Interviewer: The target is ketosteroid isomerase: MHNDLQLIKDLYAAAEGKTLDVEKFVSFFAEDAYVRNVPAEVEFRGADIATVASSMATAFPDVHRELFSTYVTDGVVIVELAIRGTHKGDLVTPTGIIPPTGKTIDVPCCDVFHIEDGKVVSFHCYNAASIMQQQLSRPD

The starting antibody Fv, numbered sequentially along each chain, is: VH: QVQLQESGPGLVKPSETLSLTCTVSGFPVSVNRLHWVRQAPGKGLEWLGVIYPAEFTFYNTPFTSRLTISVDTSKNQFSLKLSSVTAADTAVYYCARSHDGAFDHWGQGTLVTVSS VL: EIVLTQSPDFQSVTPKEKVTITCRASQSVVDYLHWYQQKPDQSPKLLIKHATELESGIPSRFSGSGSGTDFTLTINSLEAEDAATYYCQQSKSMRVTFGQGTKLEIK

Designer: Every structure and binding effect discussed here is a computational prediction, not a measurement.

Interviewer: How does heavy D100Y/G101A with light Y32K compare with the starting design?

Designer: It probably underperforms by a wide margin. Originally, heavy D100 sits near the like-charged target D48, heavy G101 grazes that residue, and light Y32 rests against target R45 and G46. The mutant has no reliable pose. Losing the light-chain ring may outweigh any relief from repulsion, but no single mutation can be blamed.

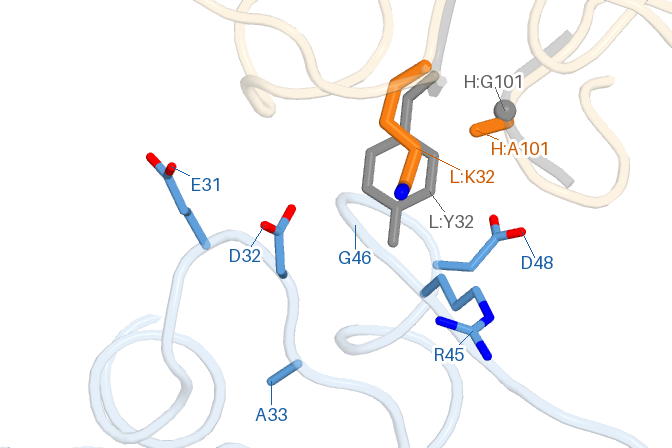
Light Y32K and heavy G101A near target R45, G46 and D48, with old side chains gray, new ones orange and target residues blue. These views use one predicted model apiece and draw its polar contacts as dashes; the description keeps to bonds found in a majority of the models.

Interviewer: Is light M94V an upgrade or a downgrade?

Designer: A predicted downgrade. This CDR-L3 methionine lies against a hydrophobic patch formed by target V26, A47 and A50. Valine is also hydrophobic but may be too short to cover it, though there is no dependable pose to confirm that.

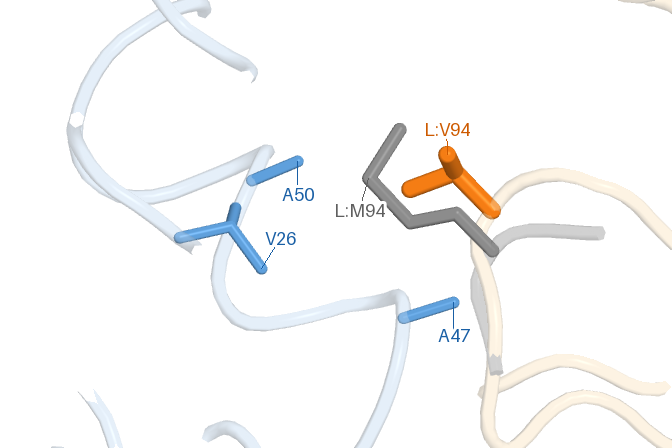
Light M94V with target V26, A47 and A50.

Interviewer: Gain, loss or no change from heavy S30G?

Designer: A predicted loss. The serine in CDR-H1 hydrogen-bonds to target D90. The mutant cannot be placed with confidence, but glycine lacks the hydroxyl and may also loosen the loop.

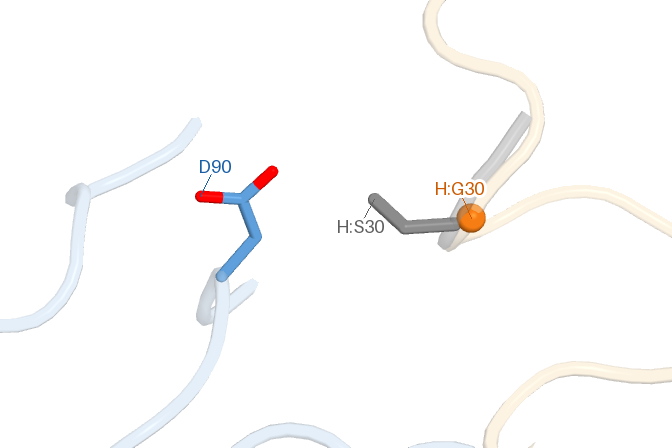
Heavy S30G beside target D90.

Interviewer: How does heavy G101N compare with the current lead?

Designer: It probably matches it. Where glycine only brushes target D48, asparagine packs against it and hydrogen-bonds to the backbone of target R45, A47 and D48, while its own backbone also bonds to that aspartate. The cost of taking polar groups out of water may offset these bonds. The starting design stays.

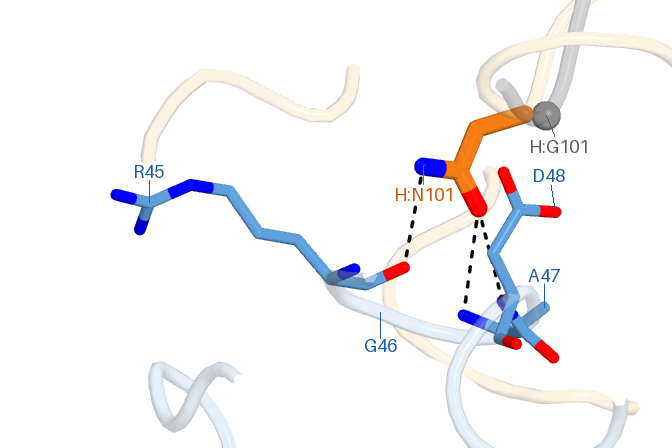
Heavy G101N with target R45, G46, A47 and D48.

Interviewer: Is light S93L an upgrade or a downgrade?

Designer: A large predicted downgrade. This CDR-L3 serine makes only glancing contact with target A47, and the leucine mutant has no trustworthy pose. The contacts do not explain so steep a drop.

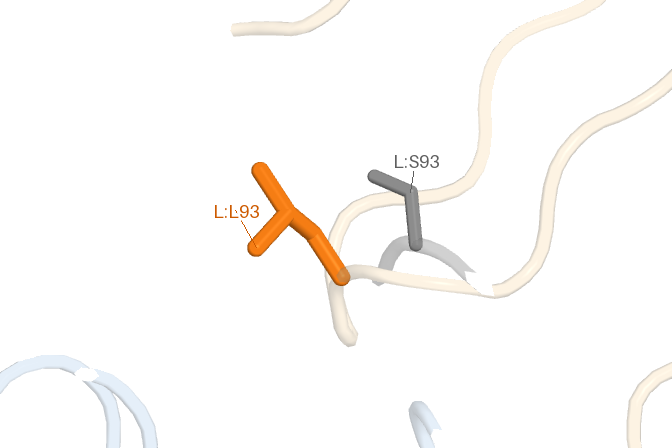
Light S93L, with no target residue close enough to be drawn.

Interviewer: Gain, loss or no change from heavy A54I?

Designer: A large computed loss. The alanine in CDR-H2 sits against target A57, and its backbone hydrogen-bonds to target T58. A loop this close to a helix may have no room for branched isoleucine, although the mutant's placement is uncertain.

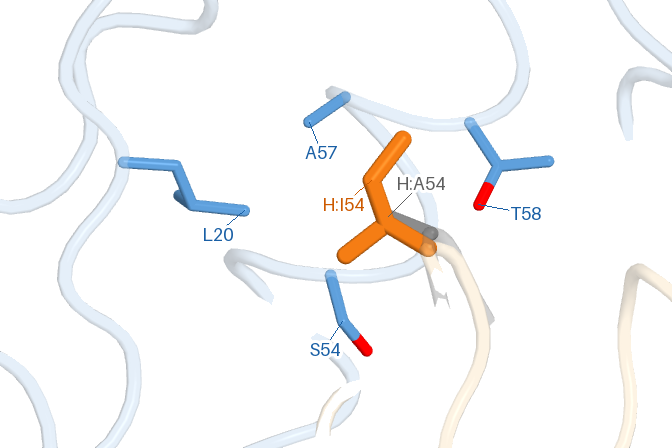
Heavy A54I among target L20, S54, A57 and T58.

Interviewer: How does light S93R fare against the current lead?

Designer: It probably outperforms it. In place of serine's faint contact with target A47, arginine forms a salt bridge with target E31. Given the leucine result, this position seems to reward a positive charge that reaches the acidic loop more than added bulk. This mutant becomes the current lead.

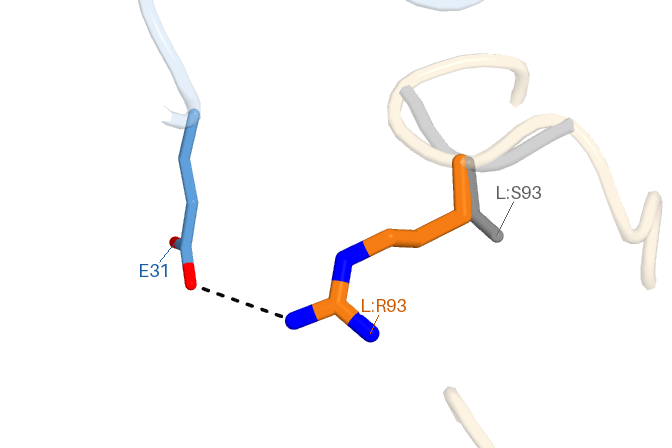
Light S93R with target E31.

Interviewer: On that background, is light M94F an upgrade or a downgrade?

Designer: Neither; it is predicted to be a sideways move. Phenylalanine keeps methionine's contacts with target V26, A47 and A50 and adds target E23, but the backbone hydrogen bond between light S91 and target A47 disappears. Those effects may cancel, and the current lead keeps methionine.

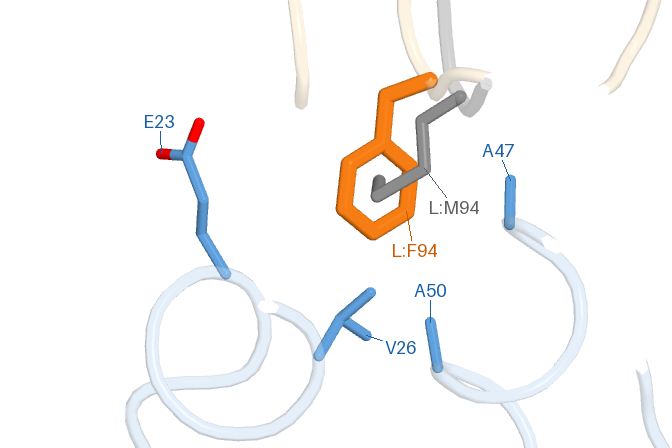
Light M94F with target E23, V26, A47 and A50.

Interviewer: Gain, loss or no change from heavy G101N with light V30K/M94F?

Designer: A large predicted gain, and all three join light S93R in the current lead. Heavy N101 hydrogen-bonds to the backbone of target R45, where glycine merely grazed target D48. Light K30, like the valine before it, scarcely reaches target D32, and light F94 covers the same hydrophobic patch as methionine. Elsewhere, heavy Y52 gains packing against target T51, while light S91 loses its backbone bond to target A47.

Heavy G101N and light M94F each look neutral alone, and light V30K has no separate test. The credit therefore stays with the combination, and these modest contact changes do not explain the size of the gain.

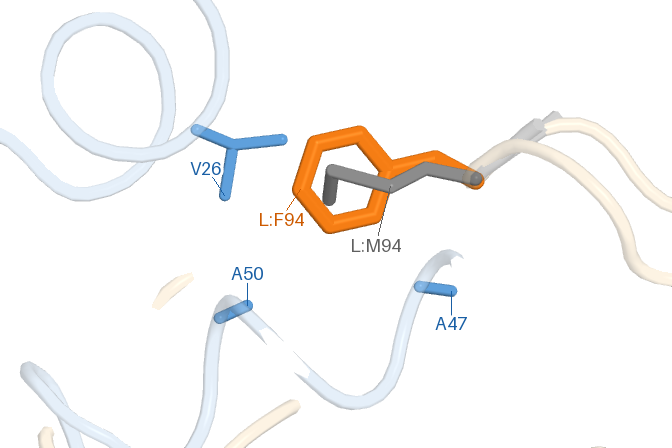
Light M94F, one of the combined mutations, with target V26, A47 and A50.

Interviewer: How does heavy A54N/H99K with light D31Y compare with the current lead?

Designer: It probably falls far short. In the current lead, heavy A54 rests on target S54 and keeps its backbone bond to target T58, while heavy H99 and light D31 just skim target D48 and R45, respectively. No convincing pose emerges for the mutant. Crowding at heavy 54 would fit the isoleucine result, but the three effects cannot be separated.

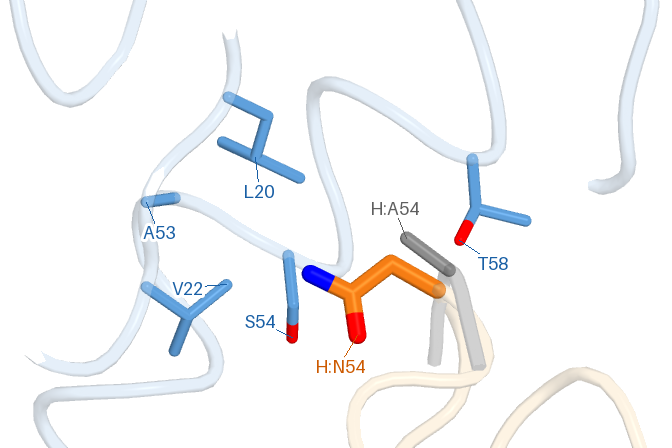
Heavy A54N laid onto the earlier design's pose, near target L20, V22, S54 and T58.

Interviewer: Is heavy Y52L an upgrade or a downgrade?

Designer: A predicted downgrade. The CDR-H2 tyrosine hydrogen-bonds to the backbone of target A47 and lies against target A50 and T51. Leucine only brushes target V22, A50 and S54. Some contacts appear elsewhere, but heavy P53 loses its backbone bond to target S54, and light K92 its salt bridge with target E31. The ring and hydroxyl likely help seat the antibody on this helix.

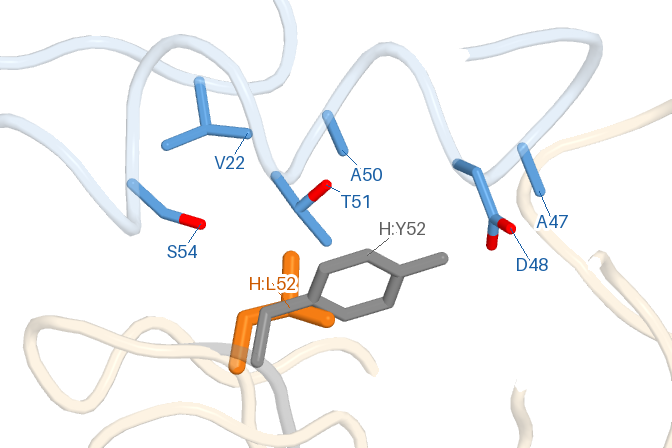
Heavy Y52L with target V22, A47, A50, T51 and S54.

Interviewer: Gain, loss or no change from heavy A54W?

Designer: A large loss is expected. Alanine fits closely against target S54, with its backbone bonded to target T58, whereas the tryptophan mutant has no reliable pose. As with isoleucine, lack of space is the likeliest reading.

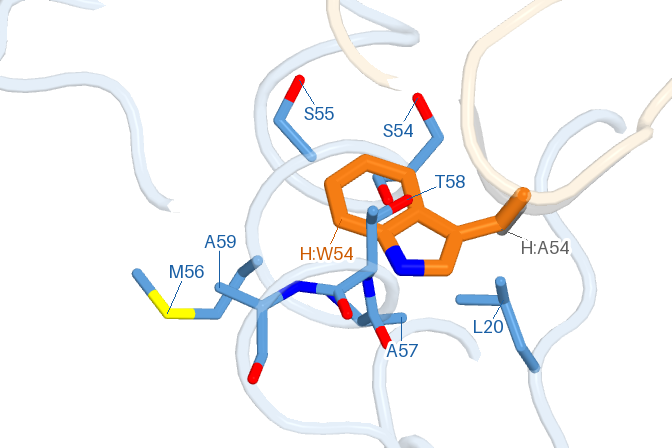
Heavy A54W laid onto the earlier design's pose, near target L20, S54, A57 and T58.

Interviewer: How does heavy R33K measure up to the current lead?

Designer: It probably does far worse. This CDR-H1 arginine makes a salt bridge with target D48 and leans on target T51. The lysine mutant cannot be confidently positioned, so the cause is unclear, but positive charge alone appears insufficient here.

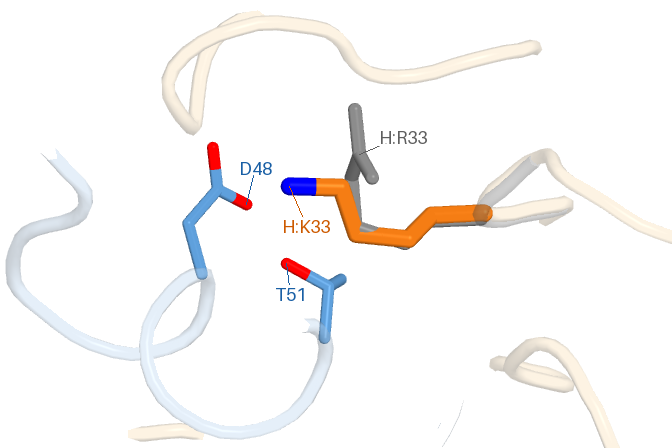
Heavy R33K laid onto the earlier design's pose, with target D48 and T51.

Interviewer: Is heavy F56H an upgrade or a downgrade?

Designer: A large computed downgrade. The CDR-H2 phenylalanine covers target V22 and E23, while histidine shifts to target L20 and V22. A smaller, more polar ring is probably a poorer partner for the valine and the carbon stem of the glutamate.

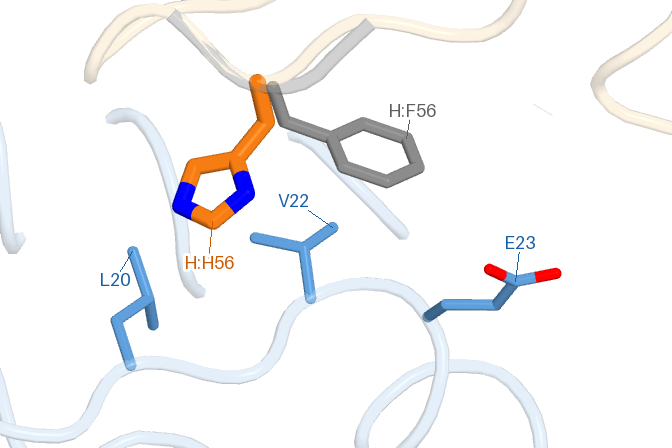
Heavy F56H with target L20, V22 and E23.

Interviewer: Gain, loss or no change from heavy V31G/R33L/F56V?

Designer: A large predicted loss. Heavy V31 nestles against target D90 and V92, whereas glycine hardly reaches the latter. Heavy L33 keeps the contact with target T51 but gives up the salt bridge to target D48. Heavy V56 holds target V22 and loses E23. Heavy P53 also drops its backbone bond to target S54, and light F94 its contact with target A50. Thinner packing is a plausible cause, though no mutation is isolated.

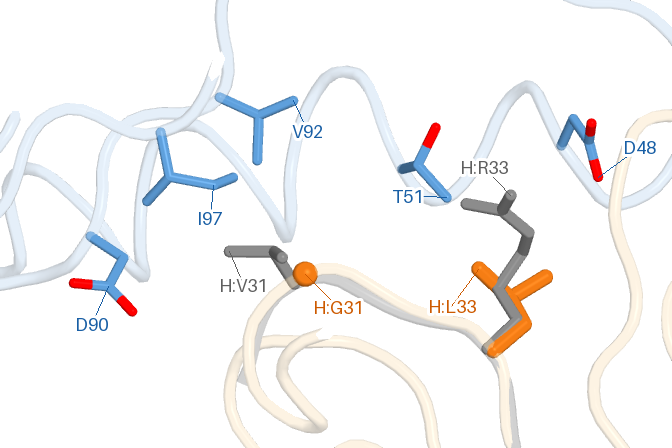
Heavy V31G/R33L with target D48, T51, D90, V92 and I97.

Interviewer: How does light F94V compare with the current lead?

Designer: It probably underperforms badly. Phenylalanine spans target V26, A47 and A50, but valine retains only A47, and heavy D100 loses its backbone bond to target D48. New hydrogen bonds from heavy N101 and light S91, and a salt bridge from light R95 to target E23, apparently cannot compensate. Together with light M94V, this suggests that the patch needs a large hydrophobic side chain.

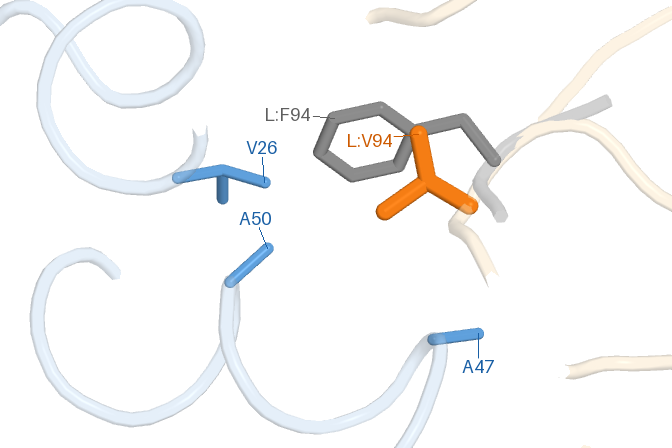
Light F94V with target V26, A47 and A50.

Interviewer: Is heavy R33I an upgrade or a downgrade?

Designer: A large predicted upgrade, and it becomes the current lead. Isoleucine gives up arginine's salt bridge with target D48 but still rests against target T51, and light K30 gains packing against target D32. A compact hydrophobic residue may fit here without the cost of burying a charge, which would also agree with lysine's poor showing. Leucine appears only alongside other mutations, so it does not test the idea, and the contacts alone do not account for the size of the gain.

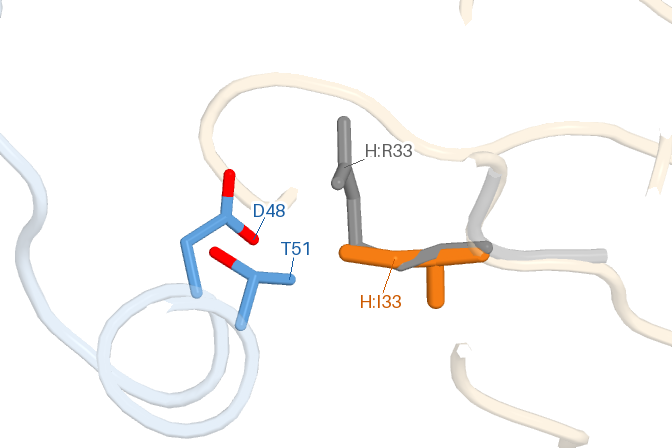
Heavy R33I with target D48 and T51.

Interviewer: Which design is best overall?

Designer: The one carrying heavy R33I/G101N and light V30K/S93R/M94F. It is predicted to bind far better than the start, with a confidently modelled interface: VH: QVQLQESGPGLVKPSETLSLTCTVSGFPVSVNILHWVRQAPGKGLEWLGVIYPAEFTFYNTPFTSRLTISVDTSKNQFSLKLSSVTAADTAVYYCARSHDNAFDHWGQGTLVTVSS VL: EIVLTQSPDFQSVTPKEKVTITCRASQSVKDYLHWYQQKPDQSPKLLIKHATELESGIPSRFSGSGSGTDFTLTINSLEAEDAATYYCQQSKRFRVTFGQGTKLEIK

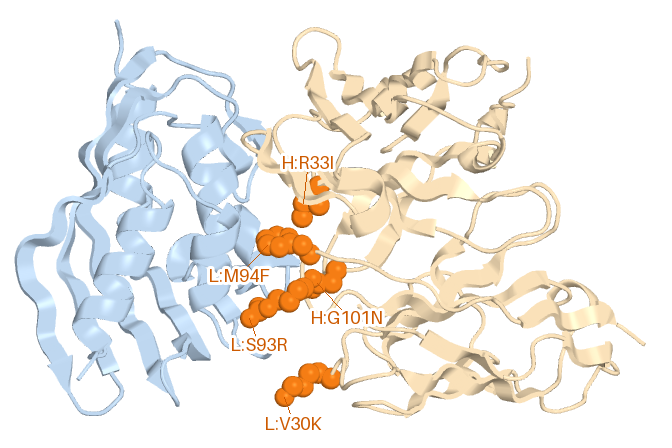
The whole final complex, with the target pale blue, the binder pale orange and side chains that differ from the start as orange spheres.

Interviewer: What does this target want from a binder?

Designer: The predictions favor hydrophobic and aromatic side chains against its helices. Light 94 needs reach, from phenylalanine or methionine, to cover target V26, A47 and A50. Heavy Y52 supplies packing and a hydrogen bond around target A47 to T51, heavy I33 meets target T51, and heavy F56 covers target V22 and E23. Heavy 54 does best as a small alanine beside target S54 and T58.

Around that core, they favor polar partners. Heavy S30 hydrogen-bonds to target D90, heavy N101 to the backbone of target R45 and A47, and light Y32 to the backbone of target G46. Positive residues line the acidic loop: in the final model, light K30 and K92 form salt bridges with target D32 and E31, respectively, while light R93 now lies against target E31 and bonds to the backbone of target F29.

They disfavor bulk at heavy 54, valine at light 94, leucine at light 93 or heavy 52, histidine at heavy 56, glycine at heavy 30 and lysine at heavy 33. Extra hydrogen bonds or salt bridges do not reliably improve predicted binding, particularly when hydrophobic packing is given up for them.